# Minibinder design against peroxisomal trans-2-enoyl-CoA reductase

The target is peroxisomal trans-2-enoyl-CoA reductase from Hyphomicrobiales.

Target sequence: MVGMTHALALEAGPRGVTVNAVAPGWVETGASTDEERRAAEATPCGRAGTPDEIAAAVGFLASPKASYINGAVLVVDGGNILQERKA

Starting binder sequence: SPFDRPSLRFRPSAAARARGRFPGRLAGDGVLVLRLPWARLRSPARQREVARRAEETARRKLELYLLPEDLPAEFRRRLREVERRERALARA

In silico complex, binder last:
């Protein structure tokens, strides 16, 4: 996924187009199992994110203040991936 | 041209595609890929509208991927709604 975003961003950049990605971590739903809730509680933020929190990241990257951000992969996961790499 | 219009697409991981589902609850299930053609979005009002629509489309896509599987007709209906919003984003 990261390599695809980088390649698309390099292709699109000369045309005045930015290509970025948002990679969600655990996202809260009404259908979460006990195991999923425990996994989310084990994240550094102690909870799952909400759909609105992920969507807000997309909204920022779509705004003109983000027009010089190109090829970024923004991980929105409460820090979870960082603790998984410690193993 | 794919570079002429805004787009927001969910790209499922190879593992998620192999499962044949739309799971949005697990880390690593995929990414939301956002493409913005700034040269085609010159008006500040249009830029603000595209950002607003991109955010709403993202929220709706995440809600879709979190629907229970035991509601296939409801899933298909909501998928069509999300696709309509995605097309509306491309027209902004």
């Amino acid at each position: 996924m990261v390599g695809m975003t980088h390649a698309l961003a390099l292709e699109a950049g000369p045309r005045g187009v930015t290509v970025n990605a948002v990679a969600p971590g655990w996202v809260e739903t009404g259908a979460s199992t006990d195991e999923e809730r425990r996994a989310a509680e084990a994240t550094p933020c102690g909870r799952a994110g909400t759909p609105d929190e992920i969507a807000a990241a997309v909204g920022f990257l779509a705004s003109p203040k983000a027009s010089y951000i190109n090829g970024a992969v923004l991980v929105v996961d409460g820090g979870n991936i960082l603790q998984e790499r410690k193993a | 041209s794919p570079f002429d219009r805004p787009s927001l697409r969910f790209r499922p991981s190879a593992a998620a595609r192999a499962r044949g589902r739309f799971p949005g609850r697990l880390a690593g299930d995929g990414v939301l890929v956002l493409r913005l053609p700034w040269a085609r979005l010159r008006s500040p009002a249009r830029q603000r509208e595209v950002a607003r629509r991109a955010e709403e489309t993202a929220r709706r896509k995440l809600e879709l991927y979190l629907l229970p599987e035991d509601l296939p007709a409801e899933f298909r209906r909501r998928l069509r709604e999300v696709e309509r919003r995605e097309r509306a984003l491309a027209r902004a």

All structures and binding outcomes described here come from computation, and none has been measured.

## 1. E55D/L66F

The starting binder serves as the first reference. In its second helix, E55 rests against target A55, and L66 against target loop residues V27 and T29. E55D/L66F is predicted to be strongly deleterious. The mutant cannot be placed reliably on the target, so its contacts are unknown. Aspartate may weaken the helix, or the rigid phenyl ring may fit poorly against the loop.

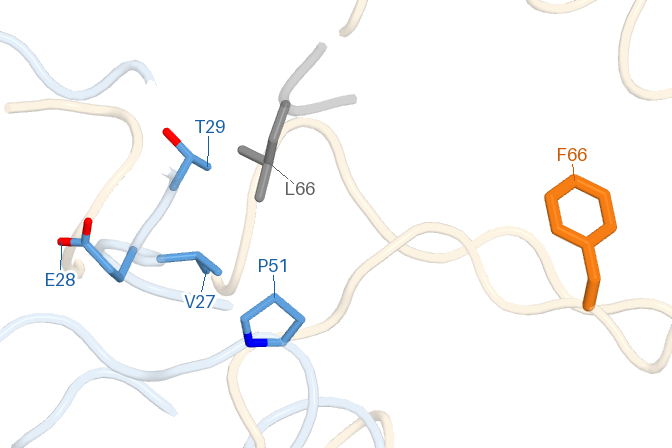
L66F overlaid on the reference pose near target V27, E28, T29 and P51, with the old side chain gray, the new one orange and target residues blue. The close-ups each come from a single predicted structure, whose polar contacts are dashed; the description keeps to bonds found in a majority of the models.

## 2. R11V/L34V/L36I

Binder R11, in the first strand, touches target M1 and M4. In the second strand, L34 and L36 form backbone hydrogen bonds with target N20 and T18, respectively. Both touch target A62, and L34 also reaches V58 and L61. Predicted affinity increases greatly with R11V/L34V/L36I, which becomes the reference.

The new residues keep these contacts except the one with target L61, and binder L32 gains target V58. Valine and isoleucine are β-branched and favor strands, so they may steady the binder's sheet, although no single change can be credited.

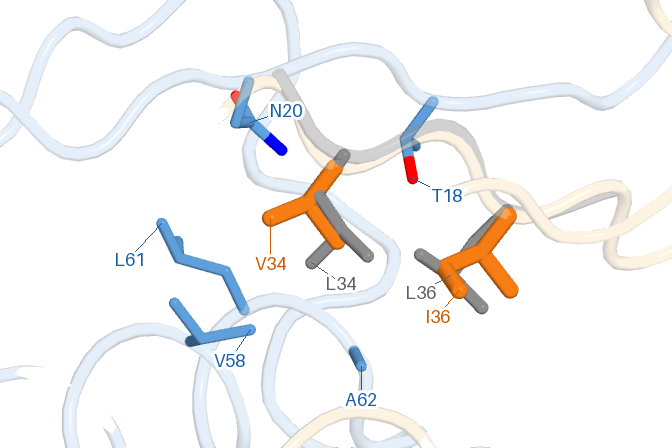
L34V and L36I beside target T18, N20, V58, L61 and A62.

## 3. S13W/L26M/L32I

In the binder's loops, S13 grazes target M1, and L26 lies on target P24 and V27. Binder L32 pairs with the backbone of target V22 and touches V58. S13W/L26M/L32I is predicted to be neutral, and the reference stays.

W13 reaches target P24 and I32 preserves the leucine's contacts, but M26 only brushes target W26, and binder A27 loses target G25 and W26. Gains in one place may offset losses in another.

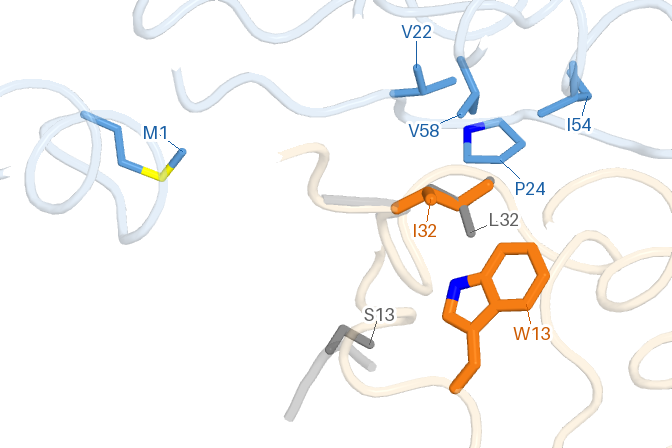
L32I and S13W with target M1, V22, P24, I54 and V58.

## 4. L62A/E63I

On the binder's second helix, L62 sits against target P51 and I54, while E63 hardly reaches P51. L62A/E63I is predicted to destabilize the complex severely. Both new residues touch target P51, but the alanine falls short of I54, and binder L32 loses target V58. Removing the leucine probably leaves a hydrophobic gap that the neighboring isoleucine cannot fill.

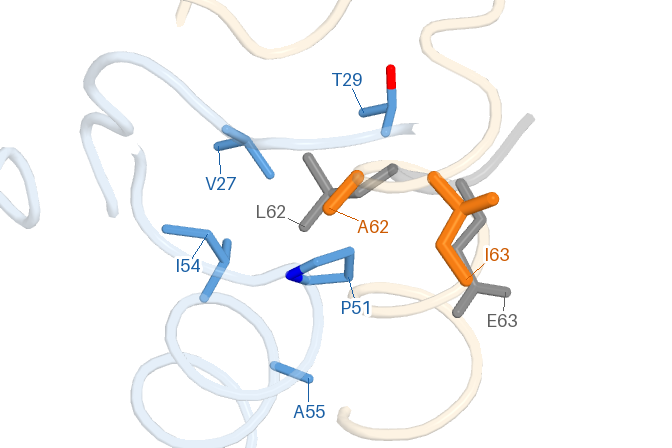
L62A and E63I near target P51, I54 and A55.

## 5. A58F/L66R

Binder A58 faces A55 and V58 on a target helix, and binder L66 covers target V27 and T29. With A58F/L66R, predicted affinity decreases sharply, and no dependable binding mode emerges. A phenyl ring may be too large for the space between the helices, while arginine would bring charge to a largely nonpolar contact.

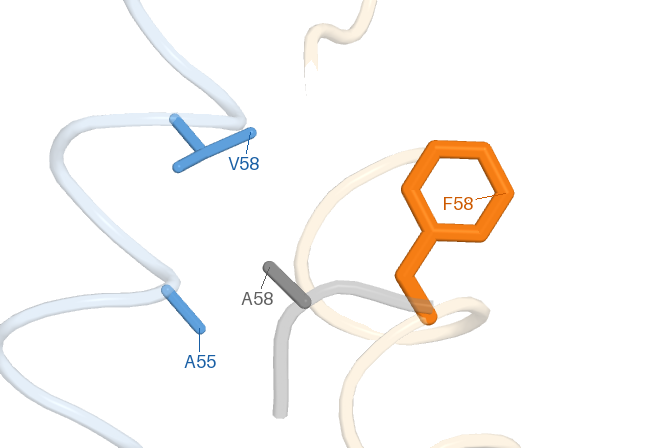
A58F superimposed on the reference pose, with target A55 and V58.

## 6. A39I/A51E/L66Q

Binder loop residue A39 skims target R15 and G16. In the second helix, A51 meets target A62 and S63, and L66 meets target V27 and T29. A39I/A51E/L66Q is predicted to be highly damaging, and the mutant's position on the target is uncertain. Crowding a charged glutamate into an alanine's space is one plausible cause, and losing the leucine's hydrophobic surface is another.

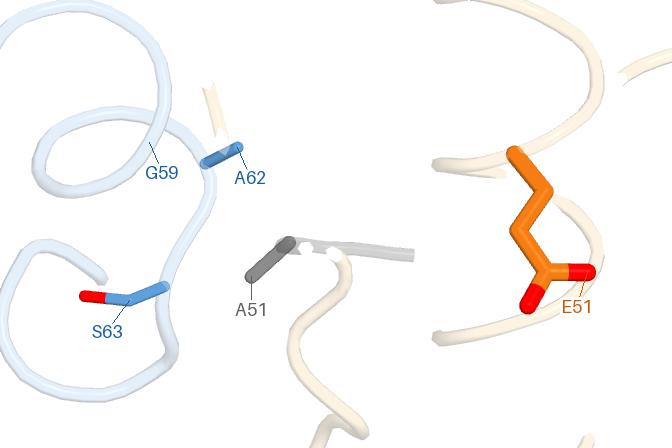
A51E laid over the reference pose near target G59, A62 and S63.

## 7. A27P/V34L

Binder A27 touches target G25 and W26, with a backbone hydrogen bond to G25. Binder V34 pairs with target N20 and contacts V58 and A62. A27P/V34L is predicted to be beneficial and becomes the reference.

P27 keeps its packing but, lacking an amide hydrogen, forms no bond to target G25. The restored L34 reaches target L61 again, and binder A39 and L66 gain hydrogen bonds to target G16 and T29, respectively. Proline may stiffen the loop while leucine fills more space. This also suggests that valine at position 34 is not essential to the gain in mutant 2.

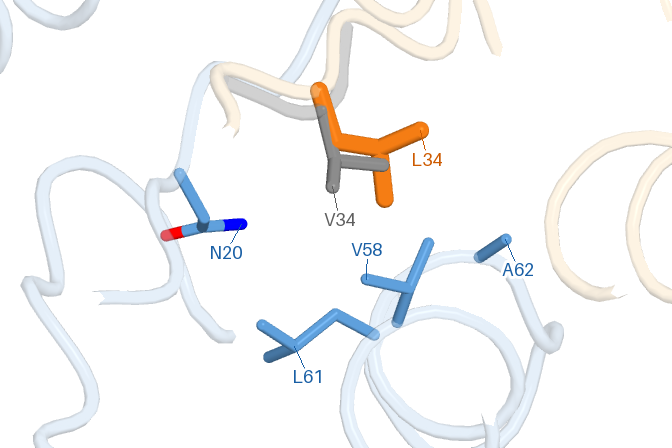
V34L among target N20, V58, L61 and A62.

## 8. L32Y/Q47D

Binder L32 pairs with the backbone of target V22, and Q47, in the binder's second helix, leans on target P64. Predicted affinity decreases steeply for L32Y/Q47D. Both interactions survive and Y32 adds target P24, so the contacts do not explain the loss. Possible costs include burying the tyrosine hydroxyl or placing aspartate, a poor helix former, in the helix.

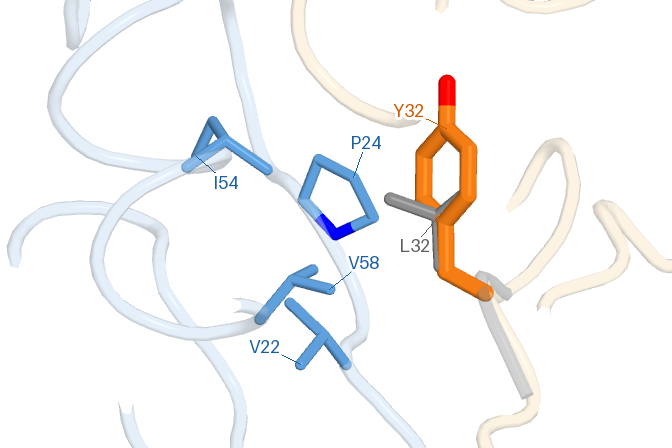
L32Y with target V22, P24, I54 and V58.

## 9. F3I/L34Q

Near the binder's N terminus, F3 nestles among target E11, A12, R15 and V17. The side chain of binder L34 contacts target V58, L61 and A62. F3I/L34Q is predicted to be very deleterious.

I3 makes only glancing contact with target R15. Q34 retains the backbone bond to target N20 but packs against L61 alone. Both sites lose nonpolar packing, which strand pairing apparently cannot make up for.

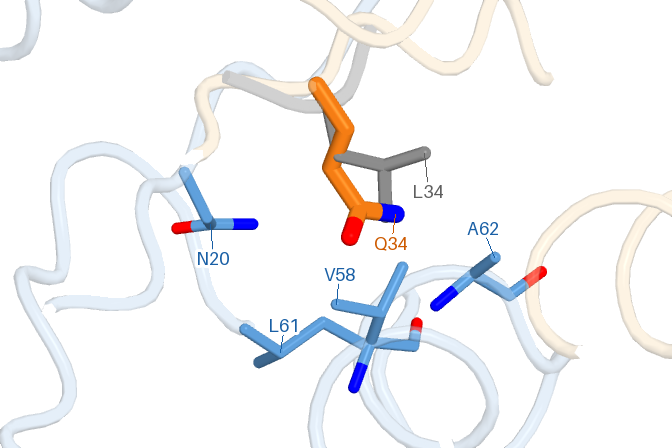
L34Q beside target N20, V58, L61 and A62.

## 10. L8W/L34N/L62Y

These binder leucines line one target helix: L8 touches V58, L34 touches V58, L61 and A62, and L62 touches P51 and I54. L8W/L34N/L62Y is predicted to destabilize the complex greatly.

W8 has no lasting target contact, and N34 trades its packing for a hydrogen bond to the backbone of target V58. Y62 keeps the leucine's partners and adds target V27. The likeliest cost is the lost hydrophobic cover around target V58, though the changes are not separated.

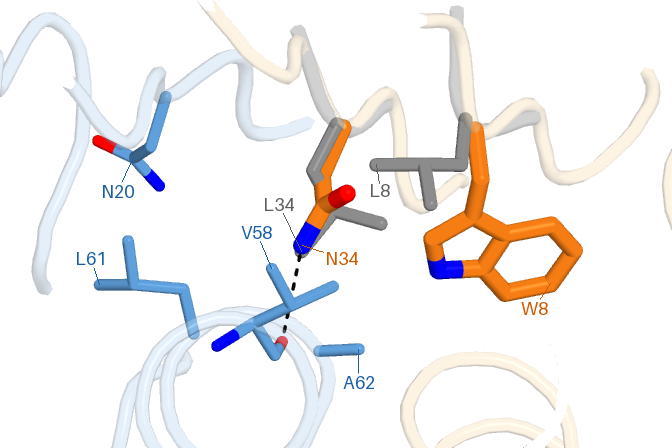
L34N and L8W with target N20, V58, L61 and A62.

## 11. F3Q/E55P

Binder F3 occupies the patch formed by target E11, A12, R15 and V17, while binder E55 lies along target A55, A56 and G59. F3Q/E55P is predicted to be severely damaging. No trustworthy model of the complex results. Proline probably disrupts the binder's second helix, and glutamine may be too polar to replace the phenyl ring.

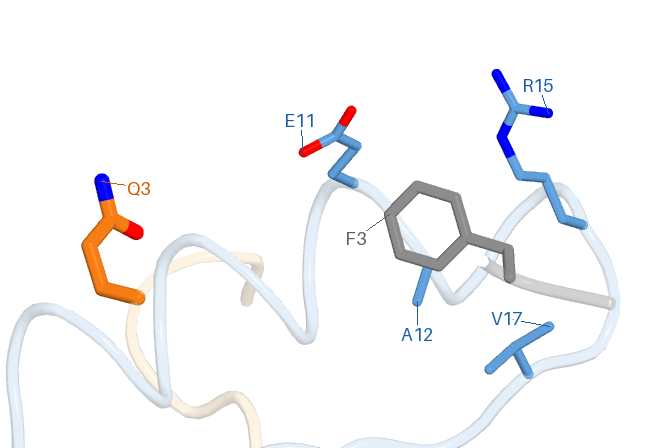
F3Q overlaid on the reference pose, with target E11, A12, R15 and V17.

## 12. L26R/L32F

Binder L26 rests on target W26, and binder L32 contributes only its backbone pairing with target V22. L26R/L32F is predicted to stabilize the complex and is carried forward as the reference.

R26 still lies against target W26 and adds a salt bridge to E36. F32 keeps the pairing and reaches target P24 and V58, while binder R25 gains a backbone bond to target V27. Either the charge pair or the added packing could be responsible. The contrast with mutant 8 hints that position 32 suits a ring without a hydroxyl, but the accompanying changes differ.

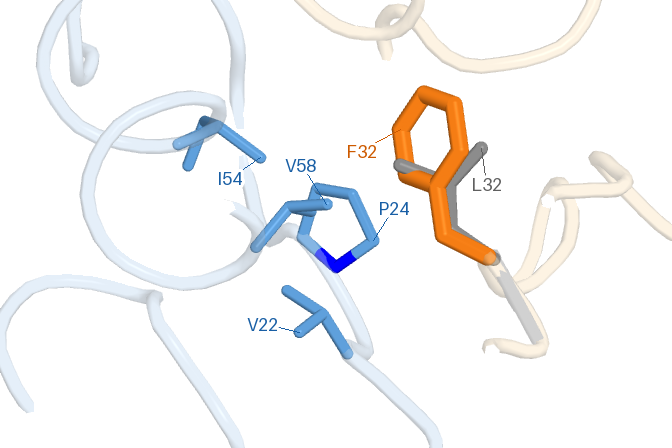
L32F among target V22, P24, I54 and V58.

## 13. F3M/R25Q

Binder F3 contacts target E11, A12, R15 and V17. Binder R25 bonds to the backbone of target V27, touches T29 and forms a salt bridge with E36. F3M/R25Q is predicted to be tolerated, with no clear gain, so the reference is unchanged.

M3 covers the same patch as the ring, and Q25 keeps the arginine's partners, with a hydrogen bond replacing the salt bridge. A long hydrophobic side chain seems sufficient at position 3. The charge at 25 may be dispensable because binder R26 is also close to target E36.

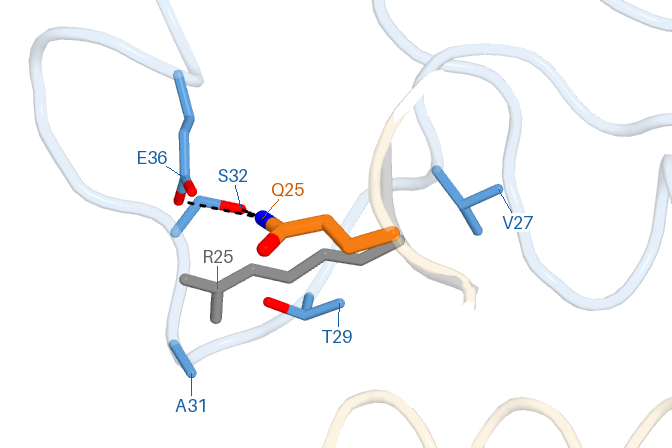
R25Q near target V27, T29 and E36.

## 14. F3Q/Q47N

Binder F3 lies across target E11, A12, R15 and V17, and binder Q47 touches target P64. F3Q/Q47N brings a large decrease in predicted affinity. N47 still meets target P64, but Q3 makes no steady contact with the target. Since methionine holds this patch, the loss probably reflects glutamine's polarity, although a cost from Q47N cannot be excluded.

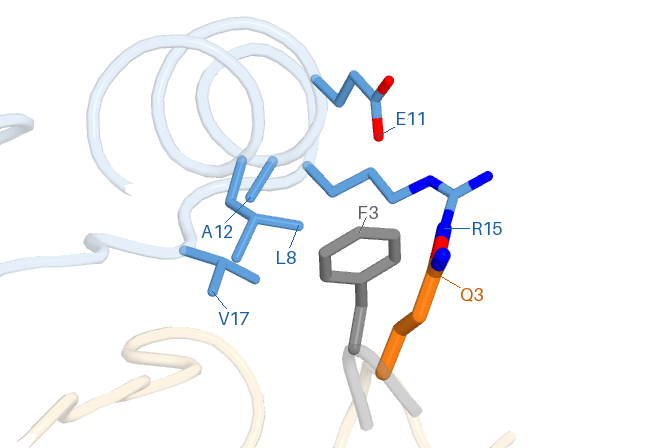
F3Q with target L8, E11, A12, R15 and V17.

## 15. F22E/L34F/A51R

Binder loop residue F22 has no persistent target contact. The side chain of L34 touches target L61 and A62, and that of A51 touches target A62 and S63. F22E/L34F/A51R is predicted to be deleterious.

E22 also stays out of the interface. F34 spreads across target N20, A21, V22, V58 and L61, and R51 hydrogen-bonds to the backbone of target G59. However, binder L8 and F32 both lose target V58. The larger side chains may make their own contacts at the expense of their neighbors' fit.

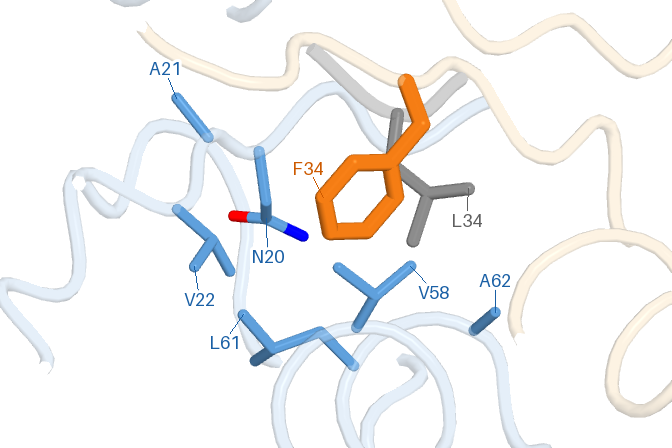
L34F beside target N20, A21, V22, V58, L61 and A62.

## 16. F22Q/E55L/L67W

Binder F22 has no regular partner on the target, E55 lies against target A55, A56 and G59, and binder L67 just reaches target A31. F22Q/E55L/L67W is predicted to be strongly damaging. The modelled placement is too uncertain to reveal a cause. Branched leucine may fit the flat helical surface less well than glutamate, or tryptophan may crowd the target loop.

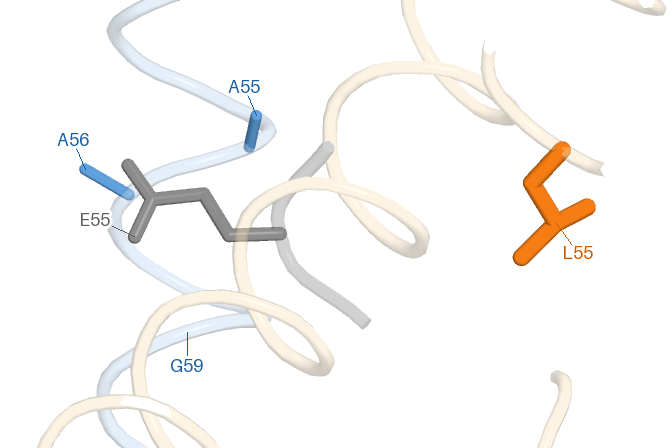
E55L superimposed on the reference pose near target A55, A56 and G59.

## 17. R25N/V31T

Binder R25 pairs with the backbone of target V27, rests on T29 and forms a salt bridge with E36. Binder strand residue V31 touches target M1 and A23. R25N/V31T is predicted to be neutral and is not adopted.

N25 loses target T29 but keeps the backbone bond and hydrogen-bonds to E36. T31 contacts target A21 and A23. As with glutamine, an uncharged polar group appears adequate at position 25, and threonine probably works because it shares valine's branched shape.

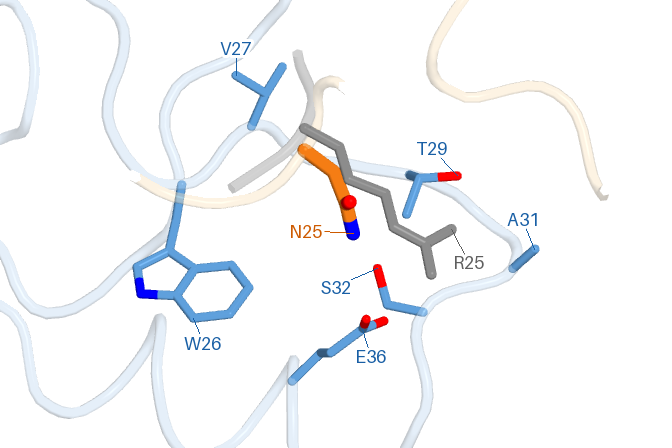
R25N with target W26, V27, T29 and E36.

## What the predictions favor

The best design overall is mutant 12, which carries R11V/L26R/A27P/L32F/L36I relative to the start. Its predicted affinity is much higher than the starting binder's, and its interface is modelled with confidence.

Final binder sequence: SPFDRPSLRFVPSAAARARGRFPGRRPGDGVFVLRIPWARLRSPARQREVARRAEETARRKLELYLLPEDLPAEFRRRLREVERRERALARA

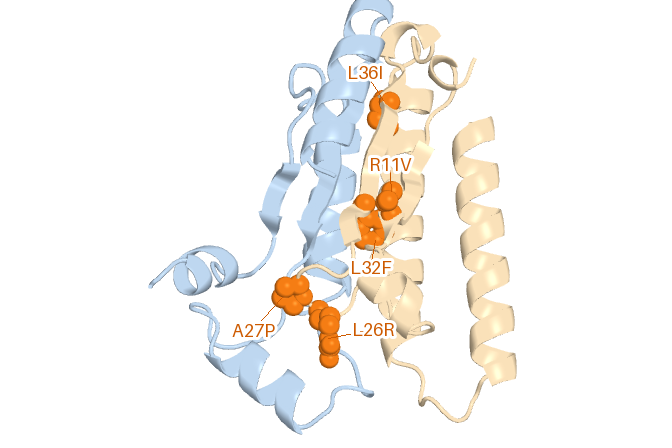
The whole final complex, with the target pale blue, the binder pale orange and side chains that differ from the start as orange spheres.

The predictions favor a binder strand that pairs with the target's strand, joining binder positions 32, 34 and 36 to target V22, N20 and T18. Its side chains do best when hydrophobic, with phenylalanine, leucine and isoleucine covering target V58, L61 and A62. Binder L8 and V11 add packing from the first strand. Binder W38, which is never varied, spans target T18 and the region from A62 to S67.

Around this core, binder position 3 favors phenylalanine or methionine against target A12 and V17. The binder loop suits arginine at 26 and proline at 27 beside target W26, with a hydrogen-bond donor at 25 for target E36. On the second helix, the best design keeps small alanines at 51 and 58, leucines at 62 and 66, and Q47 and E55.

Because every mutant combines changes, the cautions about individual binder positions are inferences. The predictions argue against polar residues at 3 and 34, tyrosine at 32, bulky side chains at 8, 51 and 58, shorter ones at 47 and 62, and replacement of E55 or L66.